A nanobody against a response regulator from Deinococcus peraridilitoris

A tyrosine on a strand of the target offered its backbone to the nanobody, in a site flanked by helices and loops. The target was a Deinococcus peraridilitoris response regulator containing a CheY-like receiver domain and a GGDEF domain, and the sequence used may cover only one domain.

Target sequence: MVSMAACRFSRIRYATPPEQFLTQRVILLVDDSSAVEHLLRAALKKCGAPIDLHVKRTAEEAVRHAVDAPAPDLILLDISLPDGNGLVVLRCLRLHPPYQDIPILMFSSSHADADMQRARAQGATAYLIKPVGLAGYSSLIGQLAERWLCVQCAGLGTPEQ

Starting nanobody: QVQLVETGGGLVQAGGSLRLSCATSGFTFSRYNMGWYRQAPGKERELVASITSDGSTKYADSVKGRFTISRDNAKNTISLEMNSLKPDDTAVYYCNILGWFDERDDNWGQGTQVTVSS

Modelled complex:
């Protein structure tokens, strides 16, 4: 049942949904690390689900994307950006109506409870700790697919095991 | 449906030890970061220890060096070994998925009471 609730939350729709919306999902990564981007793309390729990754590397680019482009299905948002604090981006996006219900997941190497609590207070959906290596990123993509995008990676075991 | 069941609490004298366990079901456990939390009477629930899916751990300053979090992905469990217990550790202890803030995902179990007498 948690997956059903999460699926409804993560399936934000515009007034006229496209006929193909269940076949393609979009993750927006807001992170300046090319290593993070490469690991996520490798993990997505292994997953095989119909998920596109769009990348913005700065706070300014992320805010501009919210004005200029259709909203993604999910946002991974780094706290540490070259031009500012990702928590400021989070607050800005939550004030923008199309982004009020989109899952925005803070994506940080910090384990500090204070950072998690600040993210919660600013309206983040969740706080994810950046994993190590491709295996960690594959697990992360599996979690995002299962919980937030309502799709399954290829080769996933049956739910009834 | 996510289920989290905490066990292992009890009454112990200061300086004693307890081991808490959390049985989980309803999600692909190995993919998720997990935490132990505690709530003393009249206080907010606080994160005590966390463990990532790949095994990296972090502890609150008040318990560092005394508590050890661990996970067993084959059994879908996490544990909290508590040594050198102090009266200030008295609380109800809960496990949960780390970092999920959406209240529609309120998966908290009943918790397990730890009482440390002086």
């Amino acid at each position: 049942m948690v997956s059903m609730a999460a699926c409804r939350f993560s399936r934000i729709r515009y007034a006229t949904p496209p006929e193909q919306f269940l076949t393609q999902r979009v993750i927006l990564l807001v992170d300046d690390s090319s290593a993070v981007e490469h690991l996520l793309r490798a993990a997505l390729k292994k997953c095989g689900a119909p998920i596109d990754l769009h990348v913005k590397r700065t706070a300014e680019e992320a805010v501009r994307h919210a004005v200029d482009a259709p909203a993604p299905d999910l946002i991974l948002l780094d706290i540490s950006l070259p031009d500012g604090n990702g928590l400021v981006v989070l607050r800005c996006l939550r004030l923008h109506p199309p982004y009020q219900d989109i899952p925005i997941l803070m994506f940080s190497s910090s384990h500090a409870d204070a950072d998690m609590q600040r993210a919660r207070a600013q309206g983040a959906t969740a706080y994810l700790i950046k994993p190590v290596g491709l295996a960690g990123y594959s697990s992360l993509i599996g979690q995002l697919a299962e919980r937030w995008l309502c799709v399954q990676c290829a080769g996933l075991g049956t739910p009834e095991q | 449906q996510v289920q989290l069941v905490e066990t292992g609490g009890g009454l112990v004298q200061a300086g004693g030890s307890l081991r808490l366990s959390c049985a989980t079901s309803g999600f692909t456990f190995s993919r998720y970061n997990m935490g132990w939390y505690r709530q003393a009477p009249g206080k907010e629930r606080e994160l005590v220890a966390s463990i990532t899916s790949d095994g990296s751990t972090k502890y609150a300053d008040s318990v560092k060096g005394r508590f050890t979090i661990s996970r067993d992905n084959a059994k879908n469990t996490i544990s909290l070994e508590m040594n050198s217990l102090k009266p200030d550790d008295t609380a109800v202890y809960y496990c949960n998925i780390l970092g999920w803030f959406d209240e529609r995902d309120d998966n908290w179990g009943q918790g397990t009471q730890v009482t440390v007498s002086s």

All structures were computed, and each change in binding reflects a model's assessment of the predicted interface, not a measurement. Residues are numbered sequentially along each chain, without an antibody numbering scheme.

In the starting model, binder G99 and F101 in CDR3 paired their backbones with target Y127 and T125. CDR1 lay against the target helix bearing Q143 and E146, while CDR2 reached target H111. Each step made substitutions in the baseline, the best design up to that point.

The first step combined Y32T and G99F. Binder Y32 had rested against target Q143 and hydrogen-bonded to E146, while G99 paired with Y127. Versus the baseline, the variant was predicted to bind far worse. The model found no reliable placement for it. A phenyl ring may have crowded the backbone pairing, though the substitutions were not tested separately.

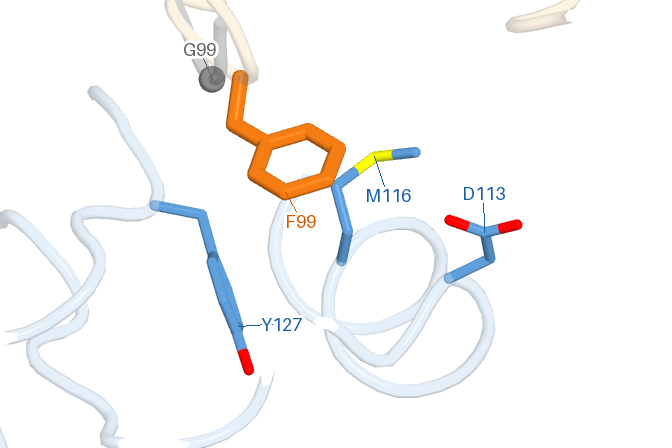
G99F beside target D113, M116 and Y127, with the old side chain in gray, the new one in orange and target residues in blue. Each close-up shows one of several predicted models, with close polar atoms joined by dashes; some don't hold up in repeat predictions, and the text doesn't count them.

K58N changed a CDR2 lysine that lay against target H111. With this substitution in the binder, predicted binding improved, and the variant became the baseline. Asparagine kept the same contact. A shorter, neutral side chain may have suited the histidine's surroundings, but the contacts alone did not explain the gain.

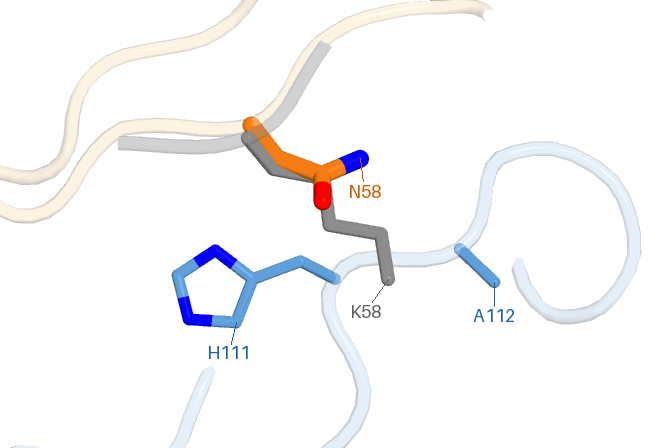
K58N beside target H111 and A112.

Next came T28Y and D106W. Binder T28 had hydrogen-bonded to target E146, whereas D106 had no lasting partner on the target. When both were applied, computed binding fell sharply, and the baseline stood. No convincing complex formed. Losing the small hydroxyl donor could have mattered, as could fitting either large ring into its loop.

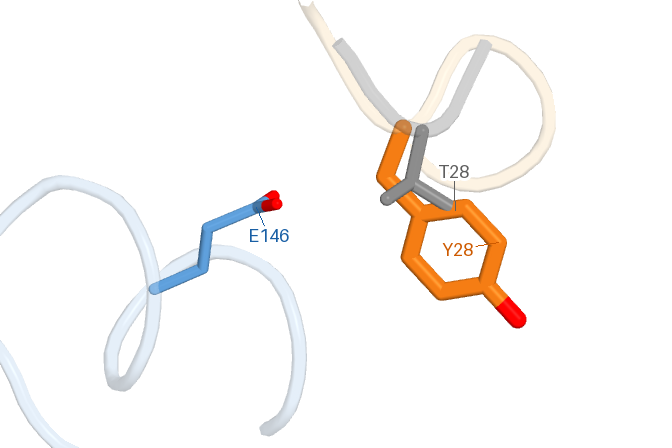
T28Y, overlaid on the earlier pose, beside target E146.

G99D and D105Y altered the binder glycine paired with target Y127 and the aspartate that formed a salt bridge with target R147. By the model's estimate, they left the binder holding the target far less tightly, and were discarded. Its position became uncertain. Plausibly a carboxylate fitted poorly beside the strand, while another had been removed from a favorable place.

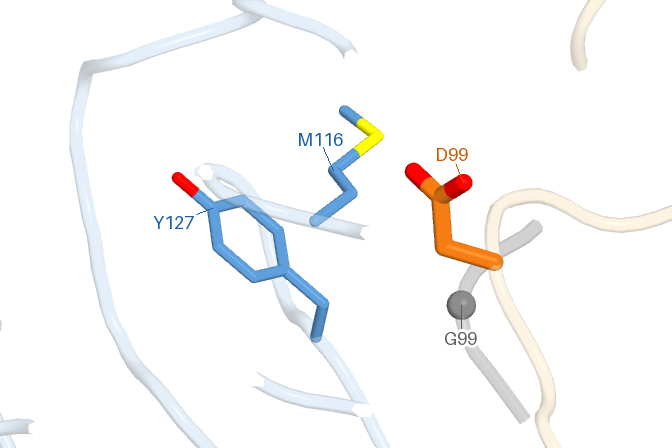
G99D beside target M116 and Y127.

Y32N and D105E shortened the binder side chain at target Q143 and E146 and lengthened the one at R147. The variant's predicted grip was looser than before, so neither was kept. N32 hydrogen-bonded to Q143 but no longer reached E146, and E105 found no stable partner. Keeping the negative charge was evidently not enough to keep the salt bridge.

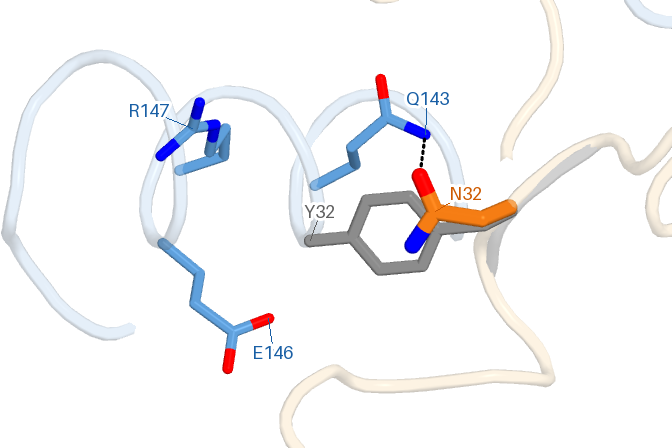
Y32N beside target Q143, E146 and R147.

L98Y and G99N changed neighbors in CDR3, the leucine resting on target M116 and the glycine bonded to target Y127. Modelled binding was far worse than for the baseline, which was retained. No dependable arrangement emerged. Added bulk may have kept the backbones apart, a reading consistent with the earlier glycine replacements, although each had a companion substitution.

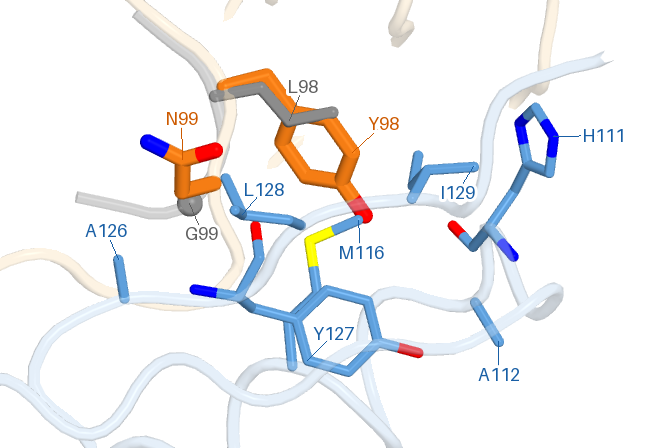
L98Y and G99N, overlaid on the earlier pose, near target M116, A126, Y127 and I129.

Y32N was then paired with D102F. Besides the tyrosine at target Q143 and E146, this replaced a CDR3 aspartate that only grazed target T125. Once the pair was introduced, predicted binding weakened greatly, and it was dropped. The model could not settle on a complex. Since N32 had allowed one alongside E105, suspicion fell on the new phenylalanine or on the combination.

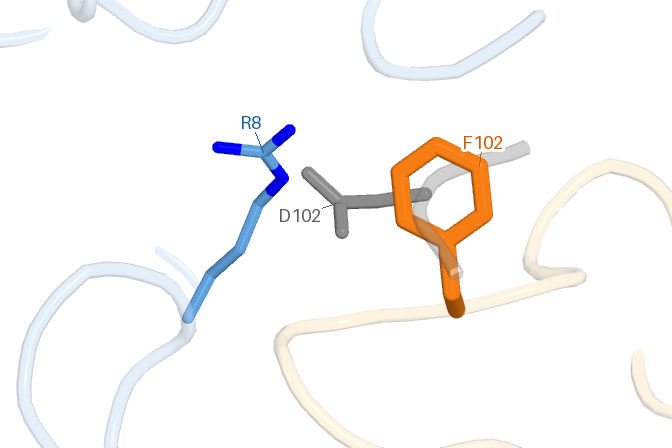
D102F, overlaid on the earlier pose, beside target R8.

F101L and D105S followed. Binder F101 had nestled between target M116, A119 and R120 and the stretch from A124 to Y127, while D105 paired with R147. With these applied, expected binding went down steeply, and the baseline remained. There was no trustworthy pose to inspect. Leucine may have underfilled the ring's niche, and serine could not supply a salt bridge.

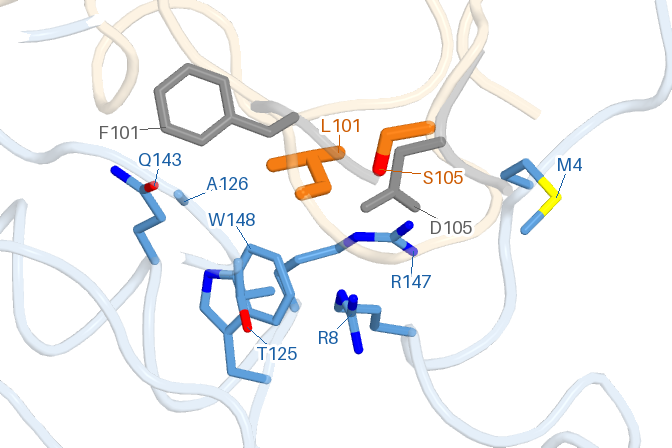
F101L and D105S, overlaid on the earlier pose, near target R8, T125, A126, R147 and W148.

R104M replaced a CDR3 arginine that had no persistent contact with the target. The prediction was that it left the binder attached less tightly, and it was set aside. Methionine also found no partner, but contacts shifted elsewhere. Binder E103 took over from D105 at target R147, and binder S50 and D54 gained hydrogen bonds to target H111 and the V132 backbone, respectively. The arginine may have helped position its loop, and the new bonds apparently did not compensate.

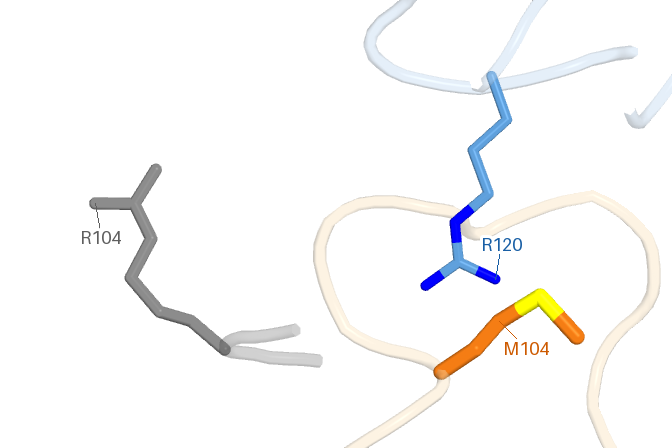
R104M beside target R120, with the old binder overlaid on the new pose.

Y32A and S56T removed the binder's ring from target Q143 and E146 and added a methyl group to a CDR2 serine that brushed target H111. The computed grip was tighter than before, and both joined N58 in the baseline. A32 only skimmed Q143, and T56 touched H111 as lightly as serine had. These contacts did not explain the gain, but the tyrosine's hydrogen bond was dispensable in this setting.

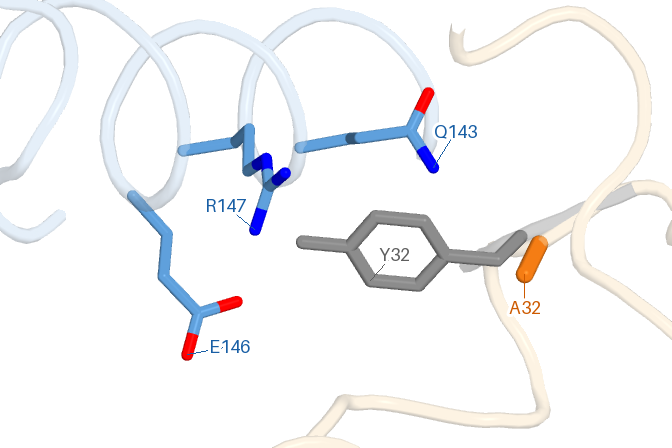
Y32A beside target Q143, E146 and R147.

A32D and T56S revisited those light contacts with target Q143 and H111. Against the new baseline, the variant was predicted to bind far worse and was not retained. D32 hydrogen-bonded to Q143, and S56 grazed H111 and V132. Binder S50 gained a hydrogen bond to H111, while T28 lost its bond to target E146. Serine had been tolerated earlier, so repulsion between the new aspartate and E146 was a reasonable suspect.

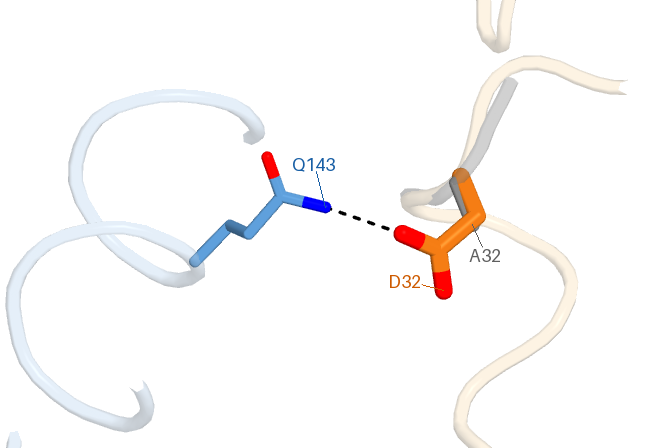
A32D beside target Q143.

L98Q and F101W changed binder residues that both leaned on target M116, with F101 also lying along the strand. On their introduction, modelled binding weakened severely, leaving the baseline in place. The docking was unreliable. Glutamine may have been too polar for the methionine, or tryptophan too large for the niche.

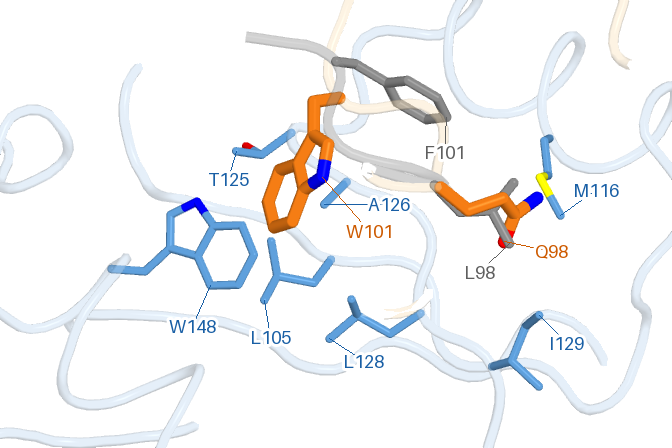
L98Q and F101W, overlaid on the earlier pose, near target M116, T125, A126 and W148.

N58L and D105N replaced the binder asparagine at target H111 and an aspartate that, in this baseline, bridged to both target R8 and R147. When they were applied, predicted binding dropped a long way, and both were rejected. L58 still met H111, joined by binder T52, but N105 made no steady contact. Binder T28 and R31 lost their bonds to target E146, and R31 also left G142. Removing the charge may have loosened the whole helix side of the interface, though leucine could have contributed.

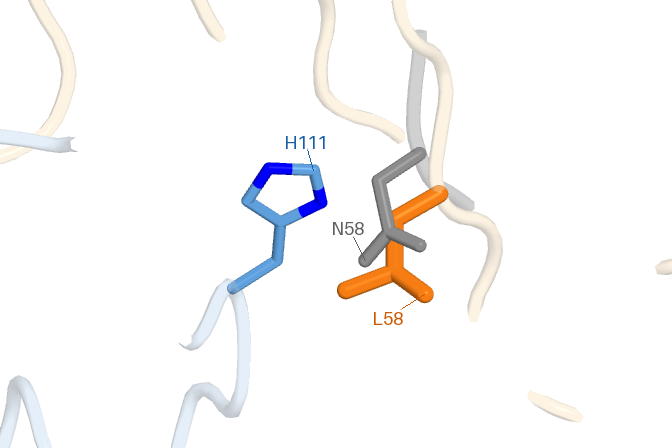
N58L beside target H111.

T52I and D105L put hydrocarbon side chains in place of a CDR2 threonine at the fringe of target H111 and I129 and the aspartate at target R8 and R147. The pair probably left the binder far less tightly bound, according to the model, and was not carried forward. No credible complex resulted. Leucine offered nothing to the arginines' charge, but its effect could not be separated from that of isoleucine.

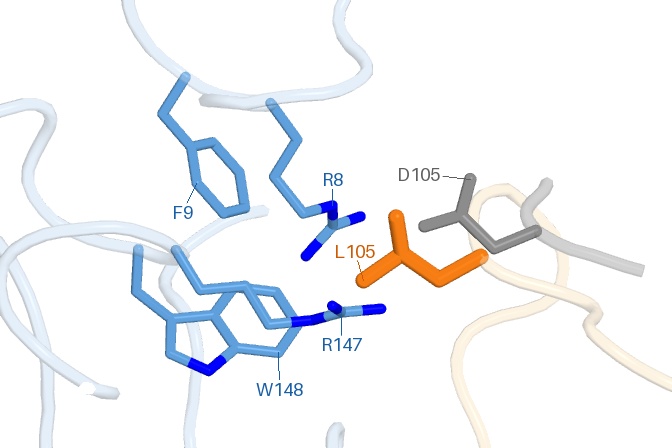
D105L beside target R8, F9, R147 and W148.

R31L exchanged a CDR1 arginine that lay across target G142 and Q143 and formed a salt bridge with E146. The predicted grip was much looser than before, so the baseline held. Leucine covered target S139, G142 and Q143 and made a backbone hydrogen bond to Q143, but did not engage E146. Binder R104 also came close to the like charge of target R147. Both the missing contact and this repulsion may have been costly.

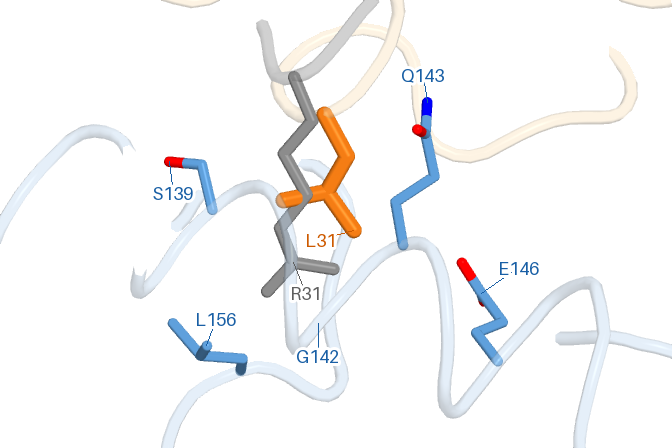
R31L beside target S139, G142, Q143, E146 and L156.

R31Y and A32Y replaced that same arginine, with its bridge to target E146, and the alanine skimming target Q143. Versus the baseline, the variant was predicted to bind better, and both were kept. Y31 spread over target S139, G142, Q143, E146 and L156, with a backbone hydrogen bond to Q143. The restored Y32 lay against Q143 and E146 and hydrogen-bonded to the latter. Elsewhere in the binder, T28 added a backbone bond to E146, W100 bonded to Q143, and T56 settled against H111. Broad packing and hydrogen bonds seemed to replace the salt bridge, though neither tyrosine could take sole credit.

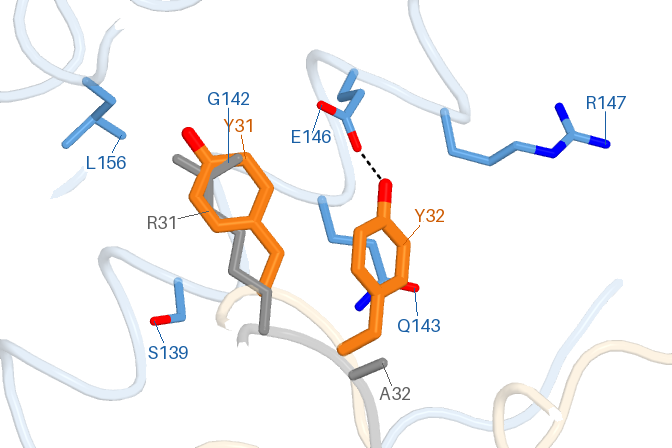
R31Y and A32Y beside target S139, G142, Q143, E146, R147 and L156.

This design was the best overall, with a confidently modelled interface and far better predicted binding than the start. It carried R31Y, S56T and K58N, position 32 having returned to tyrosine.

Final nanobody: QVQLVETGGGLVQAGGSLRLSCATSGFTFSYYNMGWYRQAPGKERELVASITSDGTTNYADSVKGRFTISRDNAKNTISLEMNSLKPDDTAVYYCNILGWFDERDDNWGQGTQVTVSS

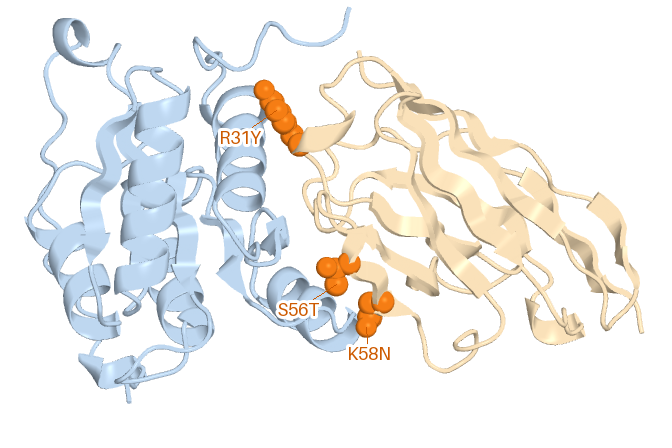
The final complex, with the target in pale blue, the binder in pale orange and side chains that differ from the start as orange spheres.

The predictions favored a binder that kept its CDR3 core: hydrophobic L98 on target M116, G99 paired with Y127, W100 against R147 and W148, F101 between helix and strand, and the short acid D105 at R147. Every variant altering binder position 98, 99, 101 or 105 fared worse, although always with a second substitution present, and W100 was never varied.

Around that core, they favored CDR1 residues that engaged target Q143 and E146, best supplied by threonine at 28 and tyrosines at 31 and 32. At target H111, they favored modest, neutral polar side chains, with the evidence clearer for binder N58 than for T56. They argued against bulk at binder position 99, resizing F101, replacing D105, an acid at 32 and leucine at 31, and for caution with residues such as R104, which mattered without steadily touching the target.